Refining a minibinder against 8-oxo-dGTP diphosphatase

The target is 8-oxo-dGTP diphosphatase from Pseudomonadota.

Target sequence: MPIIEPDAAQVVAVGIVADSQGRLLIGERPQGKAYAGQWEFPGGKVEPGETVFEALVREFREELNLQVGAAQALFSCTHAYPDREVELHFWQVTDYRGEAQGVEGQNLRWVHSDDLASVNFLEGNRALLKRVCALVWPEPVSSTSARQNAAGPDH

Starting binder sequence: MVVSARLDREDHTYEERLDDGTLIRFDFGDDFGRSPSALGRRILRRILRTADEVSDEIRREARAYLQ

All structures and binding changes described here are computed predictions, not measurements.

The first step makes two swaps in the binder, D20→E and L23→H. D20, in a loop, rests against target H79, while L23, in strand 3, forms a backbone hydrogen bond with target T78. Where these swaps are made, predicted affinity slips. H23 keeps the backbone bond, but E20 only grazes target H79 and A127. The binder shifts, and its L39 and R42 lose contacts with target L135, which may explain the decline.

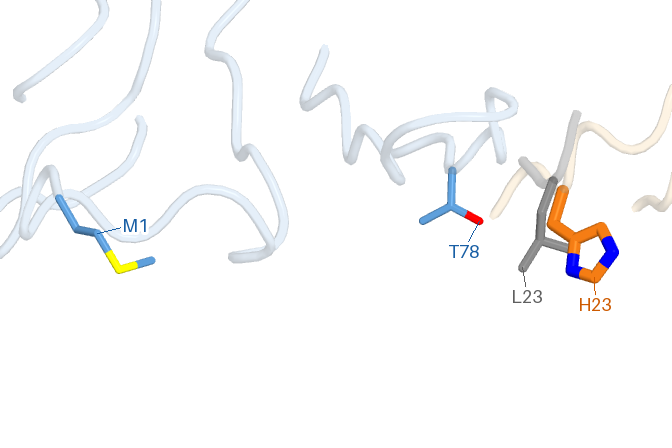
L23→H near target M1 and T78, with the old side chain gray, the new one orange and target residues blue. Here and below, any dashes link polar atoms that lie close in one sampled model; a bond that most other predictions lack is treated as absent in the text.

Step 2 applies I43→V and R46→A to the starting binder's helix 1. I43 touches target L135, and R46 lies against target A134 and the similarly charged R131. With these swaps, the binder is expected to bind worse. V43 still reaches L135, but A46 touches only A134, and binder L39 loses L135. Shrinking both side chains probably costs more packing than a new salt bridge, from binder D52 to target K130, repays.

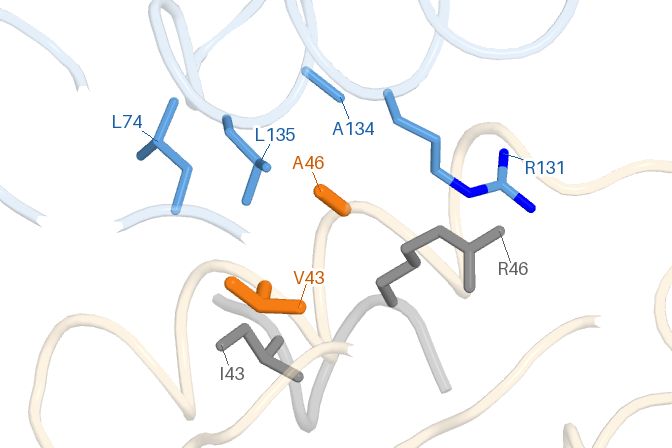
R46→A and I43→V beside target R131, A134 and L135.

Step 3 pairs R17→E with L23→E. Binder R17, in strand 2, has no lasting contact with the target, and L23 bonds to target T78 through its backbone. The prediction shows essentially no change from the running best, so the starting design stays. E17 is also free of the target, and E23 keeps the bond, as expected of one that needs no side-chain atoms.

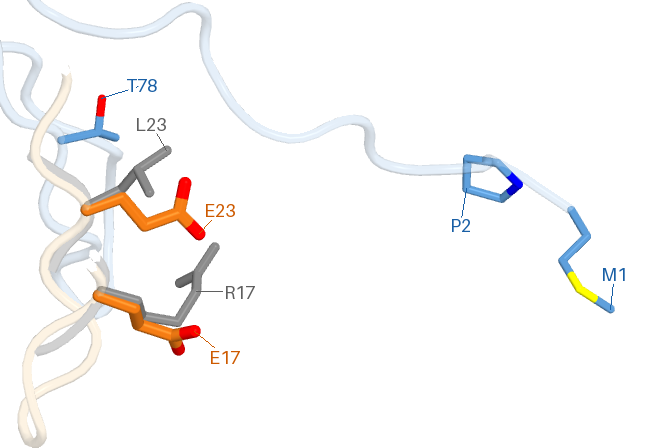
L23→E and R17→E, with target M1, P2 and T78.

Step 4 changes strand 3 with I24→L and F26→Q. Binder I24 sits against target F75, L128 and R131, and F26 against F75, R131 and L135. This variant's modelled affinity is far lower than that of the running best. L24 loses L128, Q26 retains only F75, and binder L39 and R42 let go of L135. A flexible, polar glutamine is probably a poor substitute for a ring on this oily patch, though the leucine may share the blame.

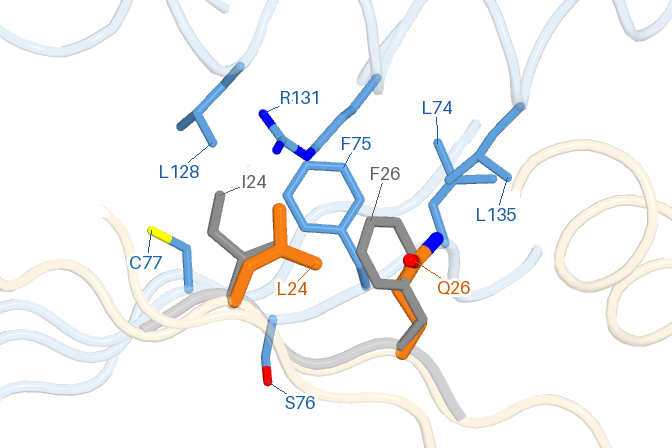
I24→L and F26→Q among target F75, L128, R131 and L135.

Step 5 combines R17→K, at the binder position that makes no stable contact, with F26→W, replacing the ring that meets target F75, R131 and L135. Predicted affinity drops. K17 stays clear of the target, while W26 keeps F75 and R131 but loses L135, as does binder L39. The larger indole may fit poorly here, which suggests that being aromatic is not enough.

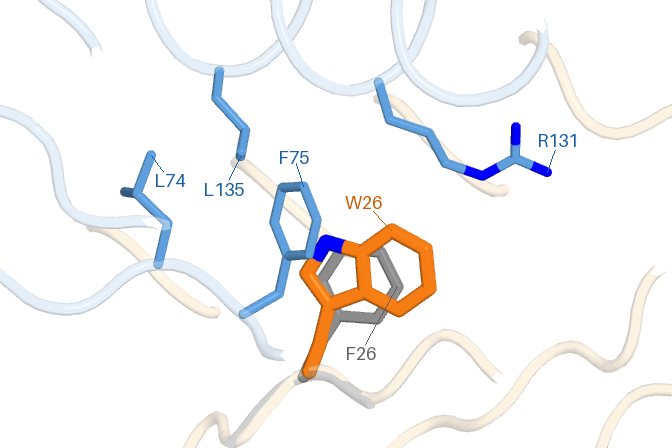
F26→W with target L74, F75, R131 and L135.

Step 6 makes R42→A and R46→E in helix 1. Binder R42 leans on target L135 and hydrogen-bonds to its backbone, and R46 touches target R131 and A134. If both swaps are made, the binder is predicted to bind less well. A42 no longer holds the target, and E46 touches A134 without forming a salt bridge to R131. Reversing the charge thus seems to bring nothing that offsets the lost contacts.

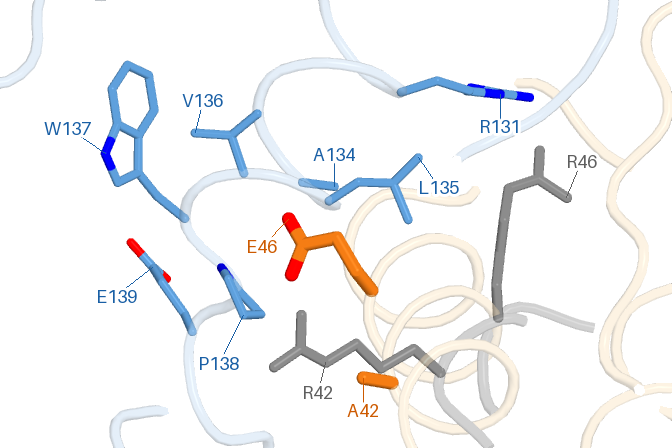
R42→A and R46→E near target R131, A134 and L135.

Step 7 tries L18→I with L23→E. Binder L18, in strand 2, brushes target R131, and L23 makes its backbone bond to target T78. The computed result is a regression from the running best. I18 lightly touches target A127 and R131, and E23 keeps the bond, so the contacts offer no clear explanation. Since E23 was tolerated in step 3, suspicion leans toward the isoleucine.

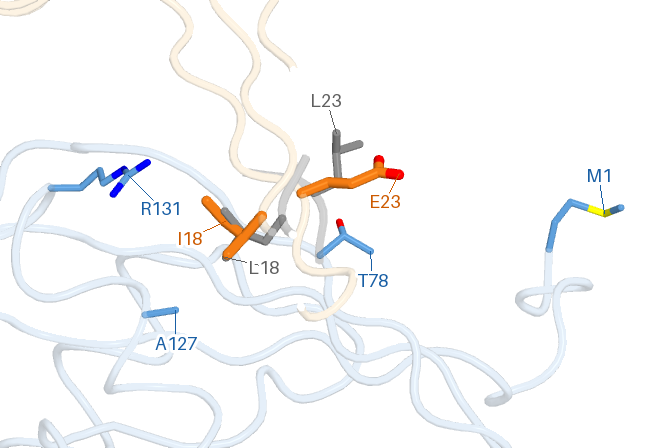
L23→E and L18→I, with target T78, A127 and R131.

Step 8 introduces F26→Y and R46→F. Binder F26 lies against target F75, R131 and L135, while R46 holds its positive charge close to R131 and touches A134. Predicted affinity is higher, and this variant becomes the running best. Y26 keeps F75 and L135 and adds a hydrogen bond to R131. F46 covers R131 and A134 without the like charge. Elsewhere, binder T22 gains target C77, and R42 bonds to the backbone of target V136. Both swaps plausibly suit the target's arginine, one offering a hydroxyl and the other an uncharged face, but this step cannot divide the credit.

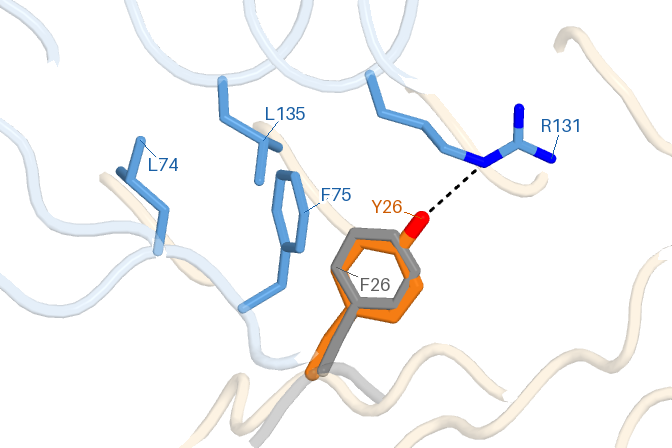
F26→Y with target L74, F75, R131 and L135.

Step 9 makes I24→V and L44→I in the new running best. Binder I24 now touches target F75, C77, L128 and R131, whereas L44, in helix 1, has no persistent contact. Modelled affinity is roughly preserved, and the swaps are not kept. I44 stays off the target, and V24 retains only F75 and C77, suggesting that the longer reach of isoleucine is dispensable.

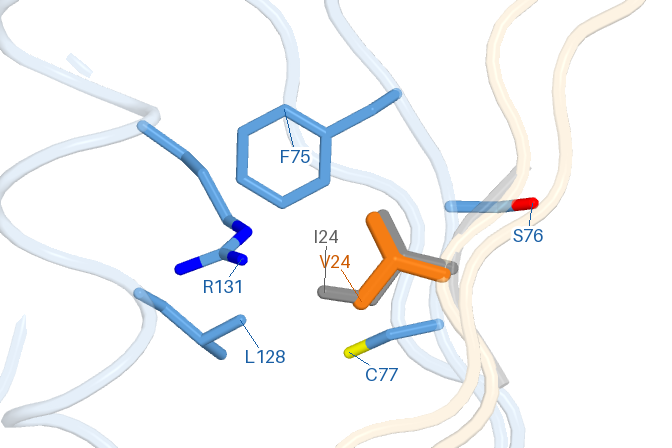
I24→V with target F75, C77, L128 and R131.

Step 10 combines L39→I with T50→N. Binder L39, in helix 1, contacts target Q72, L74 and L135, and T50, in a loop, has no regular partner on the target. The binder is expected to bind better, and both swaps are carried forward. N50 hydrogen-bonds to target K130, while I39 keeps Q72 and L74 but gives up L135, and binder R42 loses its bond to V136. An amide accepting a hydrogen bond from lysine is a plausible source of the gain, although neither swap is tested alone.

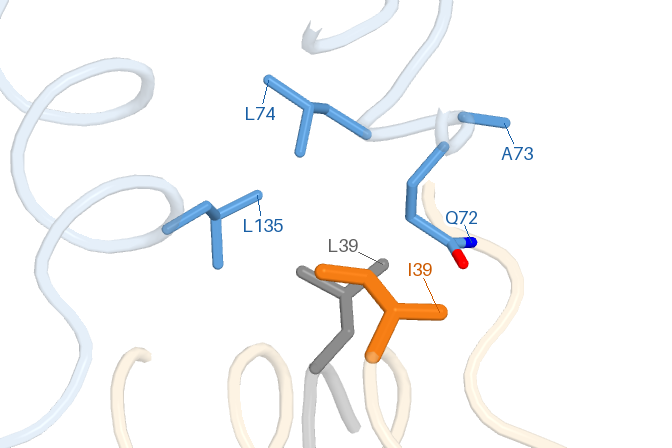
L39→I with target Q72, L74 and L135.

Step 11 makes L23→H and Y26→N. Binder L23 pairs with the backbone of target T78, and Y26 rests on target F75 and L135 while bonding to R131. The prediction is a large regression from the running best. H23 keeps its backbone bond, but N26 only skims target L74, F75 and L135, and a salt bridge from binder E53 to target K130 disappears. As in step 4, losing the ring is the likeliest cause.

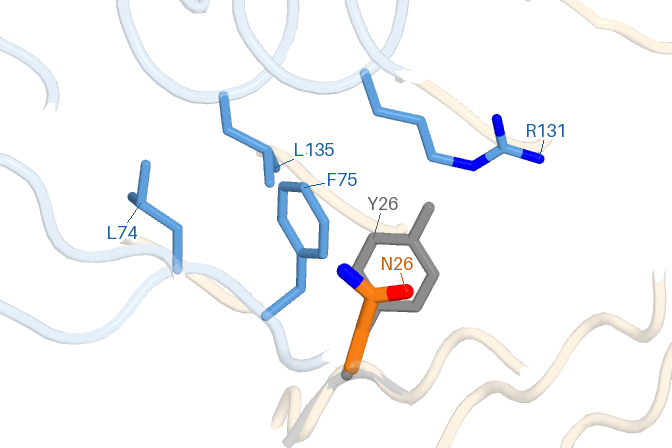
Y26→N with target L74, F75, R131 and L135.

Step 12 pairs G21→E with R42→Y. Binder G21, in strand 3, has only faint contact with target T78 and H79, while R42 bonds to the backbone of target L135 and touches L135 and P138. Computed affinity is far lower. E21 gains a backbone bond to target A80, but Y42 leaves L135 to lie against P138 and E139, and binder E53 loses its salt bridge. Giving up the hold on L135 may be costly, as may replacing a flexible glycine.

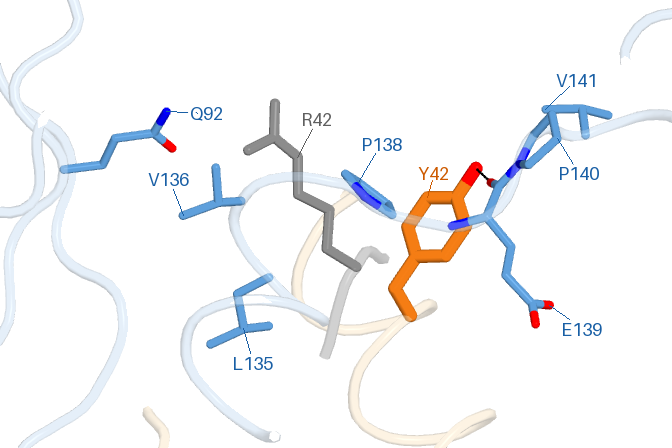
R42→Y near target L135, P138 and E139.

Step 13 tests L23→W and F46→K. Binder L23 has its backbone bond to target T78, and F46 covers target R131 and A134. With these swaps, predicted affinity slips. W23 preserves the bond, while K46 touches A134 and brings a positive charge back beside R131. Binder E53 again loses target K130. Renewed repulsion and the missing ring are likely contributors, consistent with step 8.

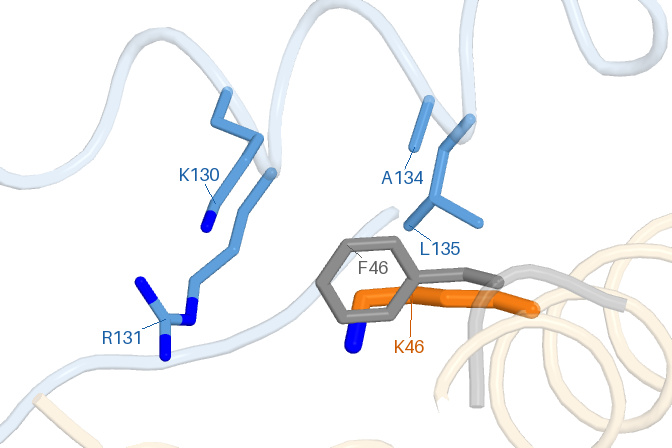
F46→K with target K130, R131, A134 and L135.

Step 14 alters two binder loops with V2→M and E53→Q. V2 just reaches target R131, and E53 forms the salt bridge with target K130. The binder is predicted to bind about equally well, and the running best stands. M2 is just as peripheral, and Q53 has no lasting contact. The salt bridge therefore seems to add little, so its loss probably does not explain the three preceding results.

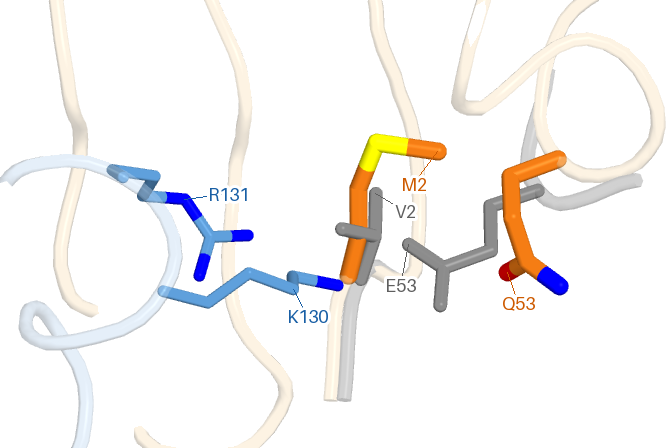
E53→Q and V2→M, with target K130 and R131.

Step 15 makes L23→N and R42→Q. Binder L23 bonds to the backbone of target T78, and R42 holds target L135 and touches P138. The modelled outcome is a regression. N23 keeps its bond, but Q42 retains only P138. Alanine, tyrosine and glutamine at position 42 have all lost L135, suggesting that arginine's length and hydrogen-bonding tip matter, though each came with a second swap.

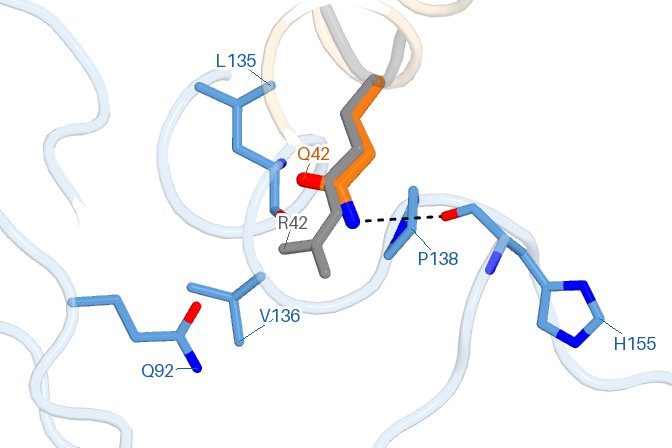
R42→Q near target L135, V136 and P138.

Step 16 combines Y26→F with R49→D. Binder Y26 touches target F75 and L135 and bonds to R131, while R49, in helix 1, bonds to the backbone of target A134. Predicted affinity is lower than that of the running best. F26 fills the same site without the hydroxyl, and D49 loses touch with the target. Each swap removes a hydrogen bond, and either loss could account for the decline.

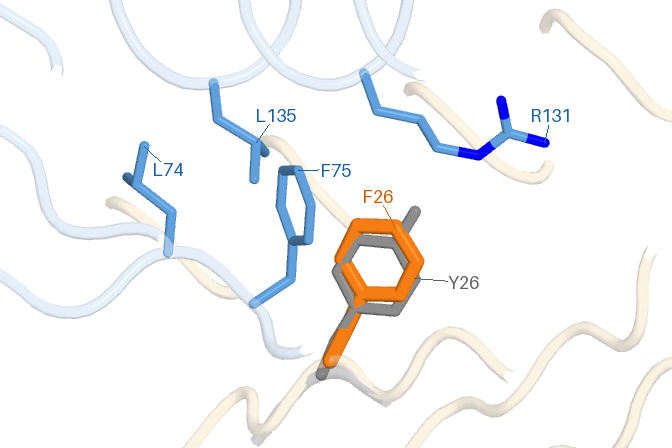
Y26→F with target L74, F75, R131 and L135.

Step 17 makes L18→Q and R25→Y. Binder L18 grazes target A127 and R131, and R25, in strand 3, forms a backbone hydrogen bond with target S76. Computed affinity falls sharply. Y25 keeps that bond and Q18 still brushes R131, so the contacts do not explain so large a drop. The swaps might disturb the binder's own sheet.

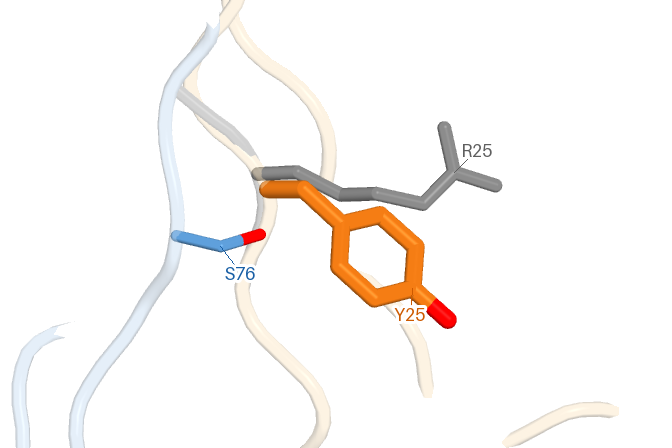
R25→Y beside target S76.

Step 18 pairs E16→V with R25→K. Binder E16, in strand 2, forms a salt bridge with target R131, and R25 pairs with the backbone of target S76. The binder is expected to bind far worse. The prediction settles on no reliable arrangement of the complex, so new contacts cannot be assigned. Valine cannot balance the charge of R131, which is a plausible cause, but R25 was also replaced in step 17 and may matter in its own right.

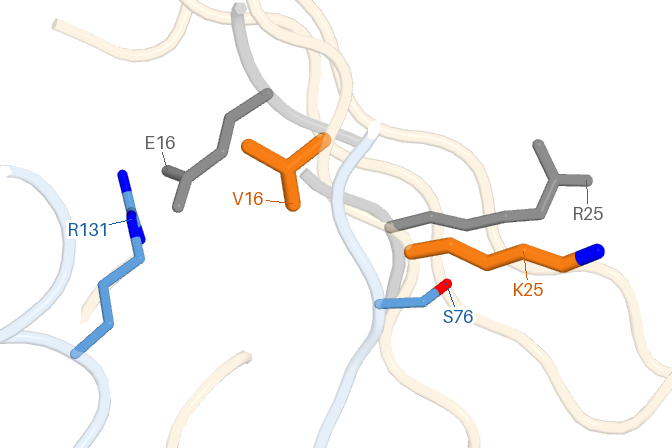
R25→K and E16→V, with target S76 and R131.

Step 19 makes L7→I and I24→V. Binder L7, in strand 1, has no stable target contact, and I24 touches target F75, L128 and R131. The prediction is an improvement on the running best, and both swaps are kept. I7 stays off the target, and V24 lies against F75 and C77. The contacts do not explain the gain. V24 was part of a neutral pair in step 9, so the benefit may come from I7 acting within the binder or from the changed background.

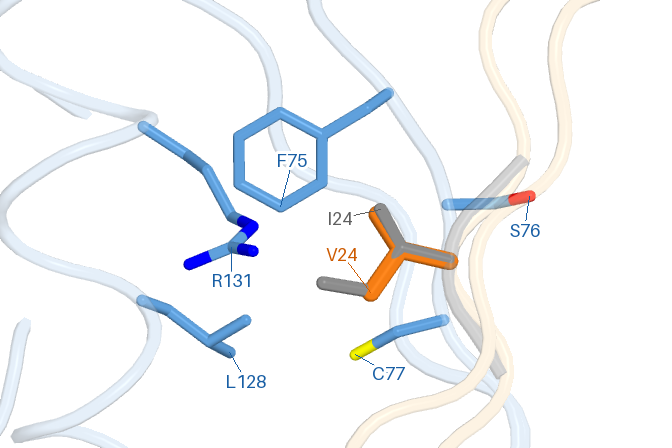
I24→V with target F75, C77, L128 and R131.

This design is the overall best, carrying L7→I, I24→V, F26→Y, L39→I, R46→F and T50→N. Its predicted binding is far better than that of the starting design, and its interface is modelled with confidence.

Final binder sequence: MVVSARIDREDHTYEERLDDGTLVRYDFGDDFGRSPSAIGRRILRFILRNADEVSDEIRREARAYLQ

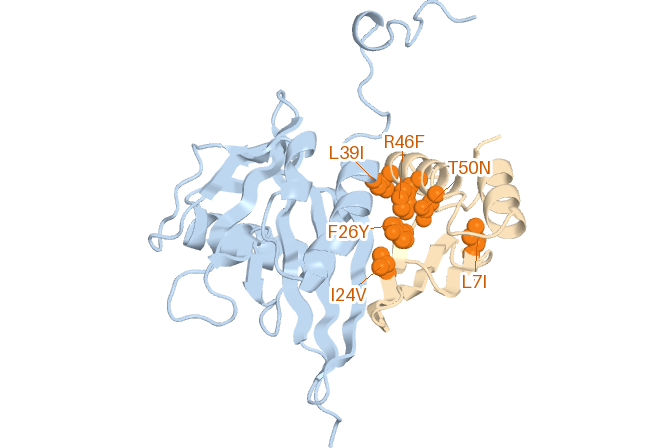
The final complex, with the target pale blue, the binder pale orange and side chains that differ from the start as orange spheres.

The predictions favor a binder that pairs a strand with the target's own, through backbone bonds from binder positions 23 and 25 to target T78 and S76, with T22 bonding to target H79 alongside. Position 23 keeps its bond with varied side chains, though none tried there shows a benefit. Arginine is the safer choice at 25. Hydrophobic contact comes from valine or isoleucine at 24 against target F75, tyrosine at 26 across F75 and L135, and isoleucine at 43 against L135.

Around the target's positive R131, the predictions favor glutamate at binder position 16, the tyrosine hydroxyl at 26, leucine at 18 and an uncharged ring at 46. Arginines at 42 and 49 reach the target backbone between A134 and P138, and asparagine at 50 meets target K130, whereas the salt bridge from 53 appears optional. The changes to avoid are a polar amide or a bulky indole at 26, a charged or very small residue at 46, and the loss of E16 or R42. Because every swap was made in a pair, these preferences remain inferences, best supported where several steps agree.